The target is a NUDIX hydrolase from Burkholderiaceae, possibly a single domain of it: MKERATILCRRANKILLVTRPRSRWALPGGTIHSGESPLDAARRELYEETRLDGIALHYAFLFGGLSKRHHVFIADVPRGCKAIASNEITSCRWFGRRRFETLAVSVPTRKIIELVTKMAAG

The starting binder is a nanobody, numbered sequentially along its chain: DVQLQESGGGLVQAGGSLRLSCAASGSVSRFLFMGWWRQAPGKEREFVARIFIGGSTELADSVKGRFTISIDSAENTLALQMNRLKPEDTAVYYCFAFSWDYYWGQGTQVTVSS

The predicted pose of the binder on its target:
Amino acid sequence: MKERATILCRRANKILLVTRPRSRWALPGGTIHSGESPLDAARRELYEETRLDGIALHYAFLFGGLSKRHHVFIADVPRGCKAIASNEITSCRWFGRRRFETLAVSVPTRKIIELVTKMAAG
Amino acid sequence: DVQLQESGGGLVQAGGSLRLSCAASGSVSRFLFMGWWRQAPGKEREFVARIFIGGSTELADSVKGRFTISIDSAENTLALQMNRLKPEDTAVYYCFAFSWDYYWGQGTQVTVSS
């Protein structure tokens, strides 16, 4: 079972997603290293992938799939803080509800976002 | 559509306590965060407190140690416990919730007399 830190960043009415070449959009995040807390991993991955730093992270919940367990954190990013694709990330973008509905996203990303944004049908 | 309805406002003497509640038409456990803003006459809106889906909270410095924000899952309500109230806490208190969009209640008046 792989342990991952996953960060749902909001700025105004938009949520931040990242992608690599020819990959579906996903929430920022990555593997929690041995000896690393989920919170420390969340901070590290957010900075490495988007250069966002100094943002308070709030633990939300644990989300499990077949092979991975996501420690989900919330970041409320102030206006004026810019996310910049970094490391292995080719793009990072802020998506509103309308665009997200038709966007190709990873399965865990879709499920996590729909759980916390009331986009699911019930 | 999300509908929010505040209750529990009123008149209280300084030093007293009051508990505000906010009922939501959907589950209070599914918003990214919920919270309270307040607005006193002639002043700008002021953030009071919010609670995130995982239970962590943020409170304004002016209310830390005096106010507590919580979710009551049994009643499906957001609550704000206000202790050691001061005349400066007098305001209309608005419940808010966020789940991609902001939703706001109509407000409830809290008046703290000296």
């Amino acid at each position: 079972m792989k342990e991952r830190a996953t960060i749902l960043c909001r700025r105004a009415n938009k949520i931040l997603l990242v992608t690599r070449p020819r990959s579906r959009w996903a929430l920022p995040g990555g593997t929690i290293h041995s000896g690393e807390s989920p919170l420390d991993a969340a901070r590290r991955e957010l900075y490495e992938e988007t250069r966002l730093d100094g943002i308070a992270l709030h633990y939300a919940f644990l989300f499990g799939g077949l092979s991975k367990r996501h420690h989900v954190f919330i970041a409320d990013v102030p206006r004026g803080c810019k996310a910049i694709a970094s490391n292995e990330i080719t793009s990072c973008r802020w998506f509103g509800r309308r665009r997200f509905e038709t966007l190709a996203v990873s399965v865990p990303t879709r499920k996590i976002i729909e759980l916390v944004t009331k986009m699911a049908a019930g | 559509d999300v509908q929010l309805q505040e209750s529990g406002g009123g008149l209280v003497q300084a030093g007293g306590s009051l508990r505000l509640s906010c009922a939501a038409s959907g589950s209070v456990s599914r918003f990214l965060f919920m919270g309270w803003w307040r607005q006193a006459p002639g002043k700008e809106r002021e953030f009071v407190a919010r609670i995130f889906i995982g239970g962590s909270t943020e409170l304004a410095d002016s209310v830390k140690g005096r106010f507590t924000i919580s979710i009551d899952s049994a009643e499906n309500t957001l609550a704000l416990q206000m202790n050691r109230l001061k005349p400066e806490d007098t305001a209309v208190y608005y419940c808010f919730a966020f789940s991609w969009d902001y939703y706001w209640g109509q407000g409830t008046q809290v008046t703290v007399s000296s």

All structures and binding outcomes here are computed predictions, untested by experiment.

The first step makes p.Arg30His, p.Leu32Glu and p.Asp101Asn in the binder. In CDR1, Arg30 grazes target residues 115 to 118, and Leu32 rests on target Leu8, Ile74 and Val116. In CDR3, Asp101 hydrogen-bonds to target Asn13 and pairs with target Arg97. For these substitutions, the model expects binding to fall sharply, and it finds no reliable pose. Placing a charge on a hydrophobic patch is a plausible cause, though neutralizing Asp101 may also matter.

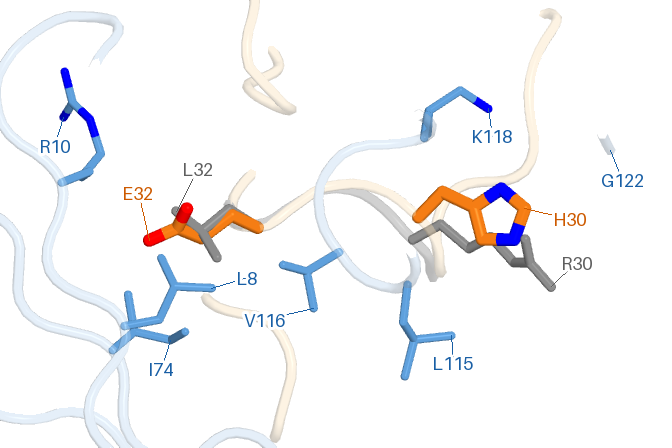
Substitutions p.Leu32Glu and p.Arg30His overlaid on the parent pose near target Leu8, Ile74 and Val116, with old side chains gray, new ones orange and target residues blue. Dashes in these pictures mark polar contacts in a single prediction; some don't hold up in repeat predictions, and the text doesn't count them.

Next come p.Arg50Asn, p.Trp100Ser and p.Asp101Thr. Arg50, in CDR2, forms a salt bridge with target Asp76, as Asp101 does with target Arg97. Trp100 nestles among target Asn13, Ile15, Gly96, Arg97, Phe100, Ile113 and Thr117. Together the substitutions make the binder a far poorer predicted partner, with no dependable placement. Small neutral side chains probably replace neither the charge pairs nor the ring's broad packing.

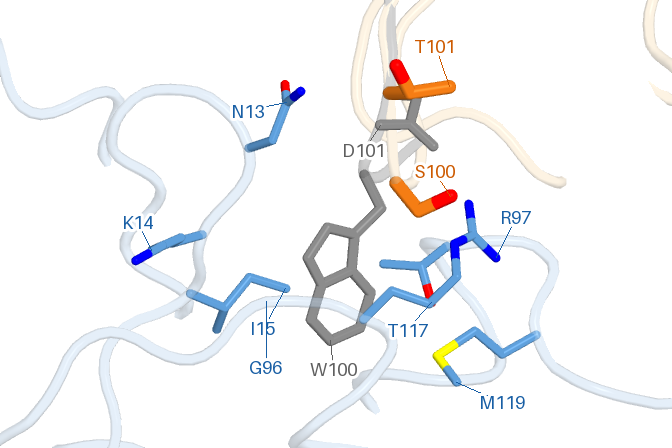
Substitutions p.Trp100Ser and p.Asp101Thr overlaid on the parent pose near target Asn13, Ile15 and Arg97.

The third step combines p.Ser27Ile, p.Ser56Leu and p.Tyr102Asn. Ser27 has no stable contact, Ser56 hydrogen-bonds to target His58, and Tyr102 leans on target Arg10. The variant is predicted to be strongly affinity-reducing. Its pose is uncertain, so the cause is too, but leucine cannot make serine's side-chain hydrogen bond.

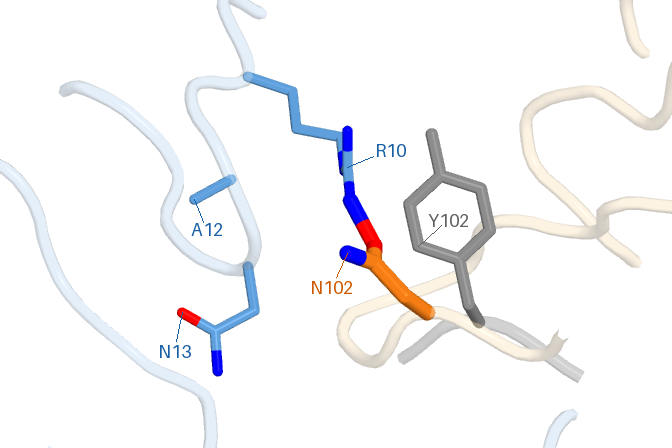
Substitution p.Tyr102Asn beside target Arg10, Ala12 and Asn13.

Step four tries p.Trp100Phe and p.Asp101Glu, where the binder's tryptophan packs around target Ile15 and bonds to the backbone of target Asn13, and its aspartate meets target Asn13 and Arg97. The model expects binding to fall and cannot place the binder with confidence. Aromatic character and charge both survive, so ring shape or side-chain length may matter.

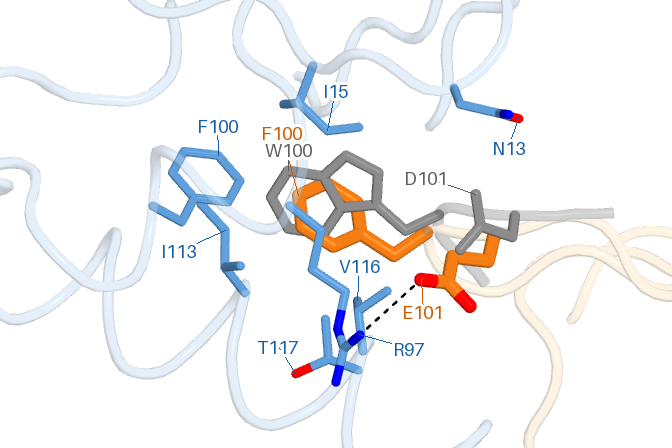
Substitutions p.Trp100Phe and p.Asp101Glu near target Asn13, Ile15 and Arg97.

In CDR2, p.Phe52Gln and p.Glu58His replace a ring lying on target His58 and Ile74 and an acid hydrogen-bonded to that same histidine. The pair makes the binder bind far worse in the prediction, leaving its position unresolved. Changing both residues probably undermines its hold on this target strand.

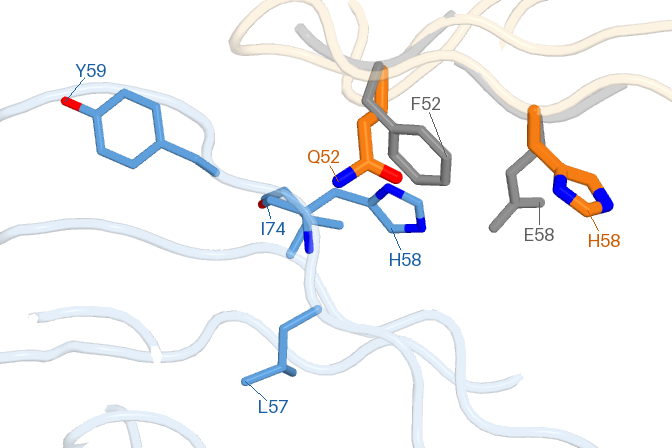
Substitutions p.Phe52Gln and p.Glu58His overlaid on the parent pose near target His58 and Ile74.

Step six introduces p.Arg30Asp and p.Ser99Asp. Both original residues only brush the target, around Val116 and Thr117. The modelled change is heavily affinity-reducing, and no trustworthy complex emerges. Such light contacts do not explain the loss, although carboxylates may be costly to shield from water here.

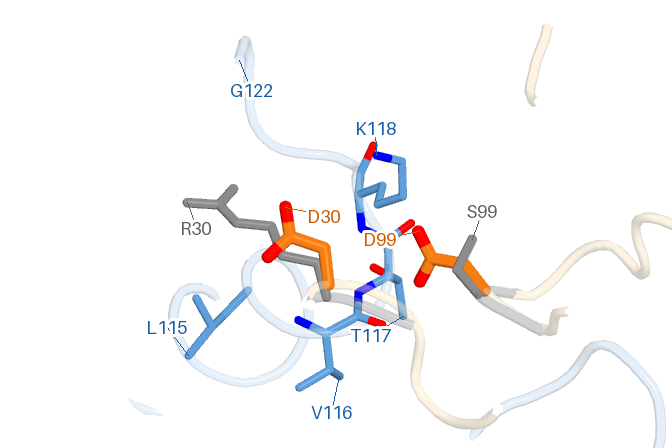
Substitutions p.Arg30Asp and p.Ser99Asp overlaid on the parent pose near target Val116, Thr117 and Lys118.

Step seven makes p.Arg50Lys and p.Tyr103Leu. Arg50 pairs with target Asp76 but sits near the like charge of target Arg10, while Tyr103 skims target Arg97. Here the model expects binding to rise, and this becomes the parent sequence. Lys50 keeps both charge relationships, and Leu103 makes no lasting contact.

Elsewhere, binder Val2 reaches target Met119, Phe52 reaches target Asp76, and Trp100 moves its hydrogen bond from target Asn13 to Thr117. Binder Ile53 leaves target Phe61, and Asp101 loses its salt bridge. The gain may come from this resettling, but neither substitution can be credited alone.

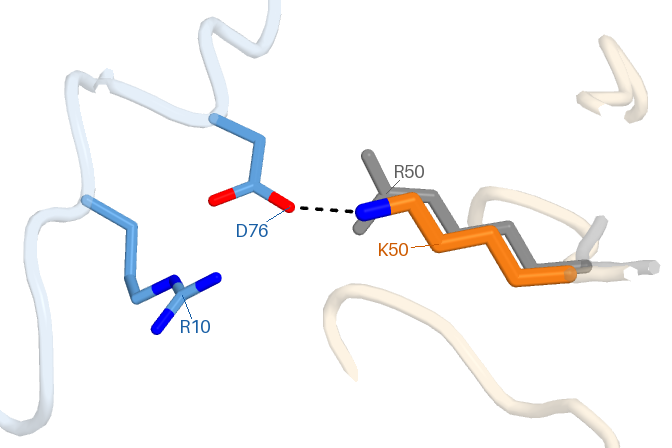
Substitution p.Arg50Lys beside target Arg10 and Asp76.

On the new parent, p.Trp100Phe and p.Asp101Glu are tried again. Trp100 now bonds to target Thr117, and Asp101 to target Asn13. The substitutions are predicted to make the binder bind worse. Phe100 preserves the packing and Glu101 pairs with target Arg97, but both hydrogen bonds disappear. A new salt bridge evidently need not improve a design, and which substitution costs more remains open.

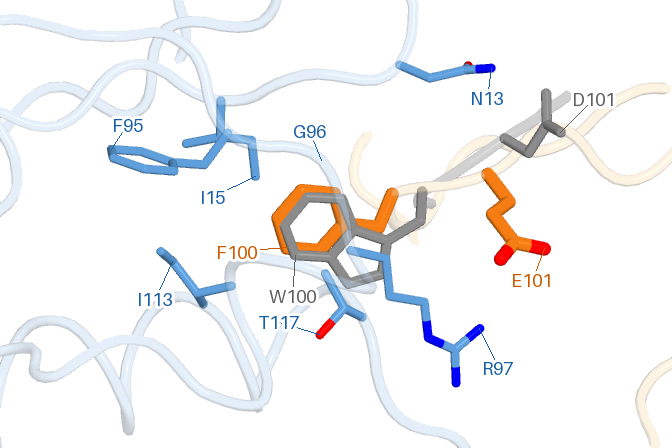
Substitutions p.Trp100Phe and p.Asp101Glu near target Asn13, Arg97 and Thr117.

Step nine pairs p.Phe52Gln with p.Asp101Ser. Phe52 covers target His58, Ile74 and Asp76, and Asp101 bonds to target Asn13. The variant shows a steep computed loss of affinity, without a credible pose. Glutamine at 52 has now accompanied two large losses, suggesting that the ring matters, though it is never changed alone.

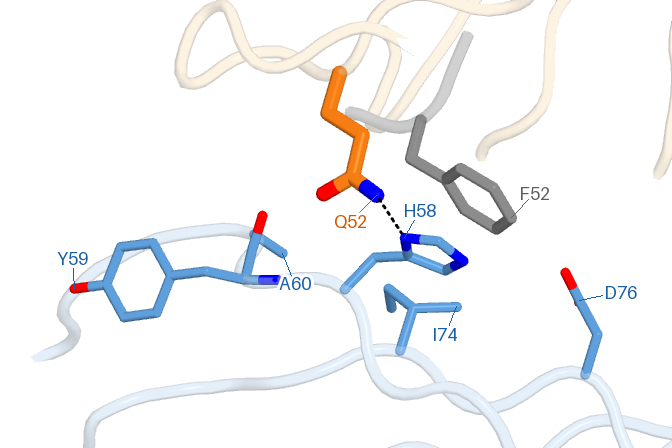
Substitution p.Phe52Gln near target His58, Ile74 and Asp76.

Within CDR3, p.Ser99Asn and p.Tyr102Pro alter a serine tucked against target Thr117 and Met119 and a tyrosine hydrogen-bonded to target Arg10. The model expects binding to fall. Asn99 only grazes target Arg97 and Thr117, and Pro102 rests on target Asn13. Binder Trp100 swings its hydrogen bond back to Asn13, while Asp101 trades Asn13 for Arg97. Looser packing at 99 or proline's rigid backbone could be responsible.

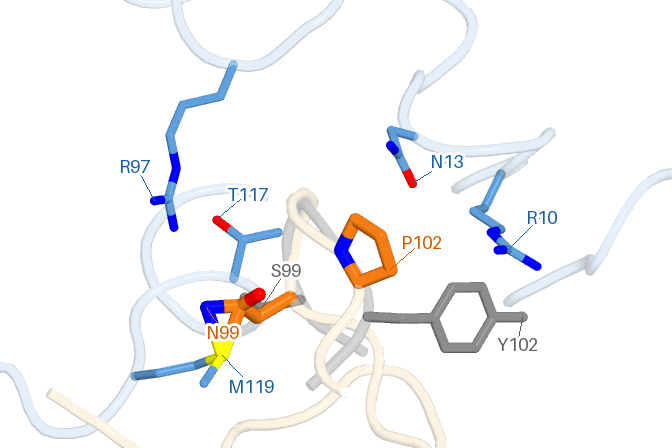
Substitutions p.Ser99Asn and p.Tyr102Pro near target Arg10, Asn13, Thr117 and Met119.

Step eleven turns to CDR1 with p.Phe31Val and p.Phe33Ser. Phe31 is at the edge of target Val116, and Phe33 lies against target Arg10. These substitutions leave the binder with much weaker predicted binding and no settled pose. Aromatic faces pack well against arginine, so losing Phe33 is a reasonable suspect, though either ring may also support the loop.

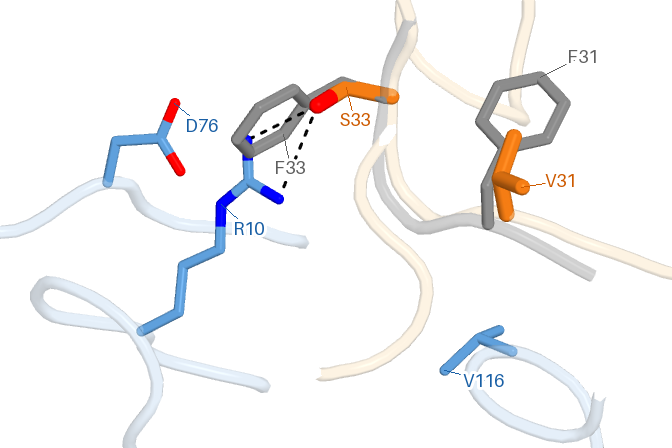
Substitutions p.Phe33Ser and p.Phe31Val near target Arg10, Asp76 and Val116.

Then come p.Leu32Phe and p.Glu58Ile. Leu32 fits among target Leu8, Arg10, Ile74 and Val116, and binder Glu58 bonds to target His58. This variant is predicted to be severely affinity-reducing, and its docking is unreliable. A rigid ring may fit poorly at 32, and isoleucine cannot supply the hydrogen bond at 58.

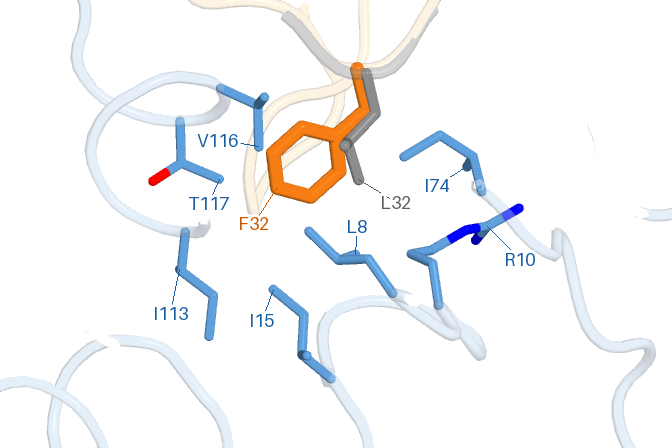
Substitution p.Leu32Phe overlaid on the parent pose near target Leu8, Ile74 and Val116.

Step thirteen combines p.Arg30Ser and p.Ser99Asn. Arg30 packs on target Lys118 and bonds to its backbone despite their like charges, while Ser99 touches target Thr117 and Met119. The model expects binding to drop. Ser30 keeps the packing without the bond, and Asn99 keeps only Thr117. Binder Val2 also leaves target Met119, and Trp100 and Asp101 lose their hydrogen bonds. New contacts from Trp100 to target Met119 and Asp101 to target Arg97 apparently do not compensate. Both Asn99 variants hint that serine fits this spot better.

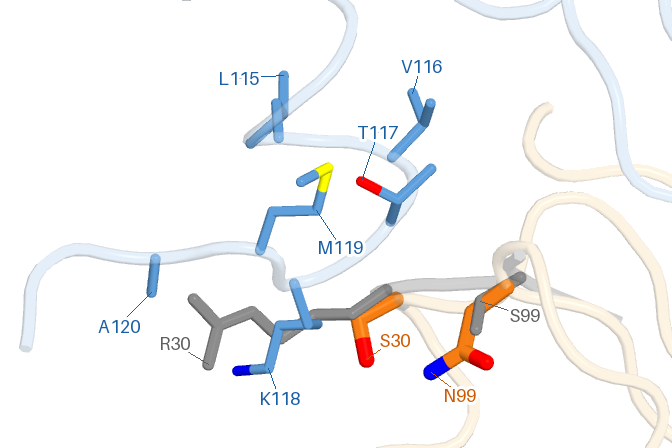
Substitutions p.Arg30Ser and p.Ser99Asn near target Thr117, Lys118 and Met119.

Step fourteen makes p.Gly26Asn, p.Trp100Phe and p.Tyr102Gly. Gly26 has no regular target contact, Trp100 fills its pocket and bonds to target Thr117, and Tyr102 bonds to target Arg10. The three make the binder a better predicted partner, and the variant becomes the parent sequence. Asn26 brushes target Ala120, binder Phe100 retains the pocket contacts, and Gly102 bonds through its backbone to target Asn13. Binder Asp101 shifts from Asn13 to target Arg97, Arg30 gains target Leu115, and Leu32 and Lys50 move clear of target Arg10.

Glycine's flexibility may let CDR3 settle more closely. Phenylalanine at 100 is clearly tolerated in this setting, so its earlier losses may reflect the accompanying Glu101 or the surrounding loop.

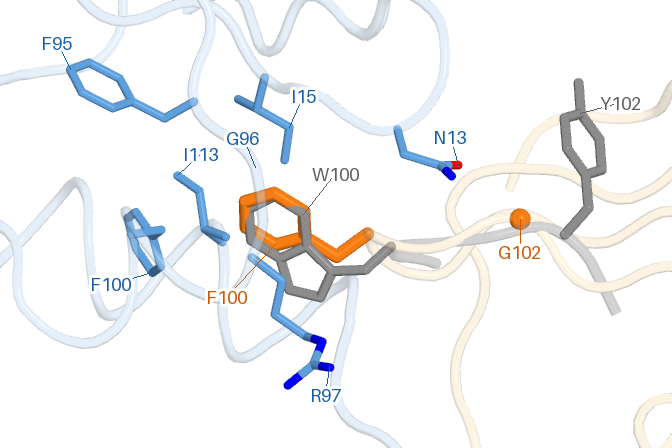
Substitutions p.Trp100Phe and p.Tyr102Gly near target Asn13, Ile15 and Phe100.

Next are p.Leu32Lys, p.Phe33Ala and p.Phe100Tyr. Leu32 sits on target Leu8, Ile74 and Val116, Phe33 on target Arg10 and Asp76, and binder Phe100 in the pocket by target Ile15 and Ile113. The variant is sharply affinity-reducing in the model, which offers no convincing pose. Each substitution could contribute, by burying a charge, removing a ring or pushing a hydroxyl into a largely nonpolar site.

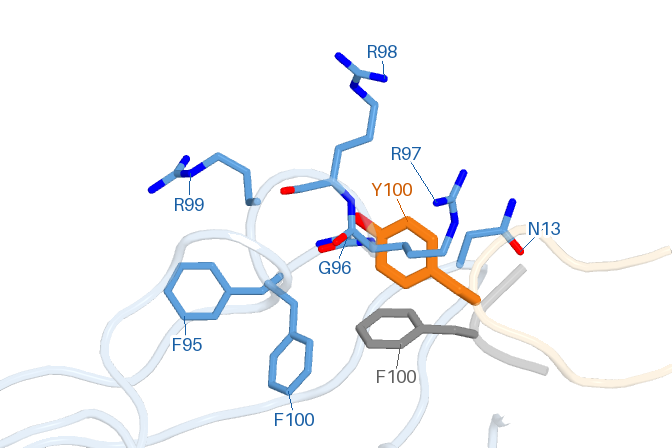
Substitution p.Phe100Tyr overlaid on the parent pose near target Gly96, Arg97 and Phe100.

Step sixteen makes p.Leu32Met and p.Phe98Trp. Leu32 occupies the same hydrophobic patch, and Phe98, in CDR3, lies against target Arg10 and Asn13. The model expects binding to rise, and this becomes the parent sequence. Met32 keeps leucine's contacts, reaches target Arg10 and forms a backbone-to-backbone hydrogen bond with target Val116. Trp98 extends its packing to target Ile15 and hydrogen-bonds to target Asn13 and the backbone of Ala12. Methionine's pliable chain and tryptophan's larger ring, with its NH donor, both plausibly help, though their shares cannot be separated.

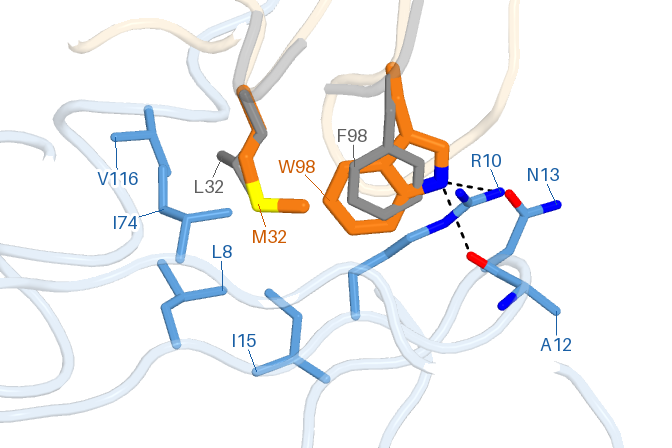
Substitutions p.Phe98Trp and p.Leu32Met near target Arg10, Ala12, Asn13, Ile15 and Val116.

Step seventeen tries p.Ser56Tyr and p.Phe100Tyr. Ser56 now packs on target His58, and binder Phe100 remains in its pocket. The pair makes the binder bind much worse by prediction, with no well-defined complex. Tyrosine at 100 again accompanies a large loss, consistent with an unwelcome hydroxyl, but added bulk at 56 could also explain it.

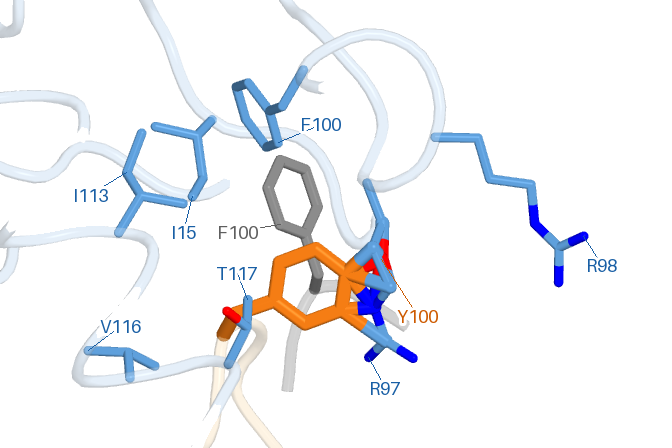
Substitution p.Phe100Tyr near target Ile15, Phe100 and Ile113.

Step eighteen combines p.Val28Ile, p.Ser56Tyr and p.Ser99Arg. Val28 touches target Ala120, Ser56 touches target His58, and Ser99 packs on target Thr117 and Met119 while bonding to the Thr117 backbone. The variant is predicted to lower affinity greatly, and the binder cannot be reliably positioned. All three side chains grow, so crowding is a likely explanation, in keeping with the other replacements at 56 and 99.

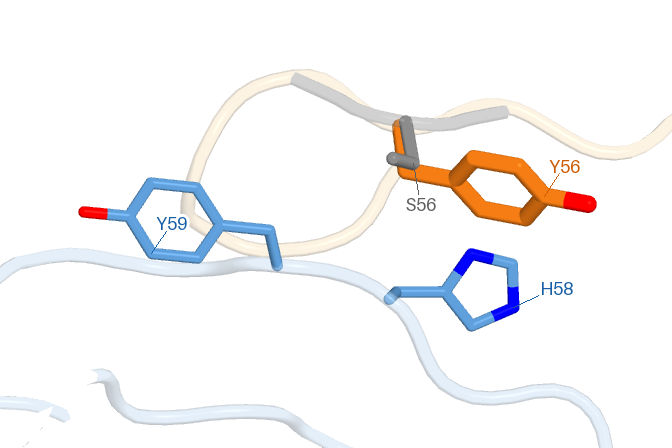
Substitution p.Ser56Tyr overlaid on the parent pose beside target His58 and Tyr59.

Step nineteen makes p.Arg30Asp and p.Gly54Leu. Arg30 lies along target Leu115, Val116 and Lys118, with a backbone bond to the lysine, and Gly54 skims target Tyr59 and Ala60. The model expects binding to fall steeply. The binder adopts a different pose, in which Asp30 pairs with target Arg98 and Leu54 has no consistent contact. Lost packing at 30 or added bulk at 54 may disfavor the original arrangement.

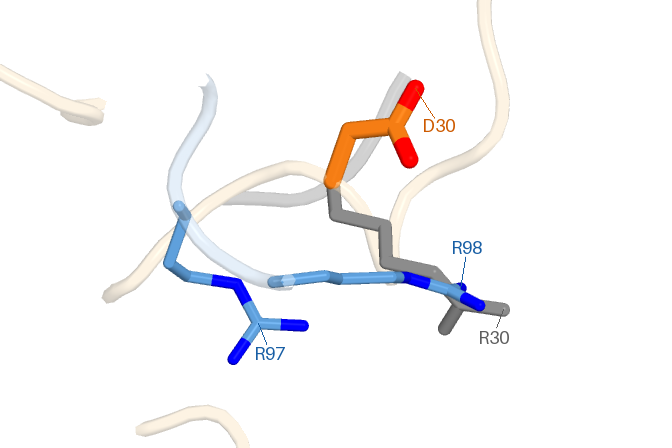
Substitution p.Arg30Asp near target Arg97 and Arg98, with the parent binder overlaid on the variant's pose.

The best design overall is the parent sequence from step sixteen, carrying p.Gly26Asn, p.Leu32Met, p.Arg50Lys, p.Phe98Trp, p.Trp100Phe, p.Tyr102Gly and p.Tyr103Leu. It is predicted to bind far better than the starting nanobody, with a confidently modelled interface.

Its sequence is: DVQLQESGGGLVQAGGSLRLSCAASNSVSRFMFMGWWRQAPGKEREFVAKIFIGGSTELADSVKGRFTISIDSAENTLALQMNRLKPEDTAVYYCFAWSFDGLWGQGTQVTVSS

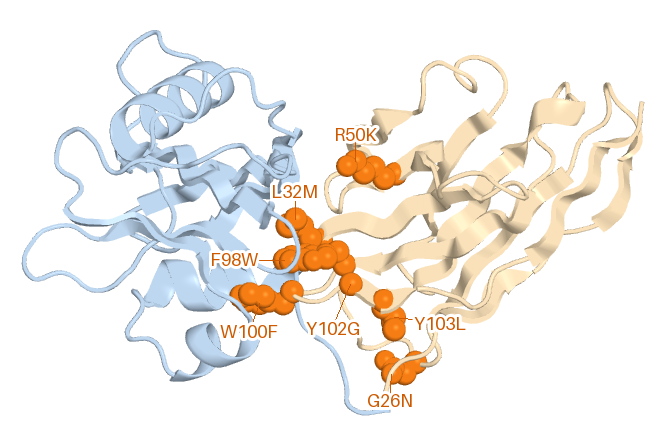
The final complex, with the target pale blue, the binder pale orange and side chains that differ from the start shown as orange spheres.

For this target, the predictions favor hydrophobic packing edged with polar contacts. Binder position 100 suits phenylalanine or tryptophan in the pocket formed by target Ile15, Gly96, Arg97, Phe100, Ile113 and Thr117. Position 32 suits a flexible nonpolar chain, methionine in the best design, against target Leu8, Ile74 and Val116. Aromatic rings at 33, 52 and 98 cover the strand surface around target Arg10, Ile15, His58 and Ile74, with Trp98 also bonding to the Ala12 and Asn13 loop.

Around this core, the predictions favor Lys50 opposite target Asp76, Asp101 opposite target Arg97, Glu58 beside target His58 and Arg30 along target residues 115 to 118. Small residues suit 56, 99 and 102. They disfavor charge or a rigid ring at 32, acid at 30, bulk at 56 or 99, tyrosine or serine at 100, and loss of the rings at 33 and 52. Because every step changes several residues at once, each of these preferences is an inference from combinations.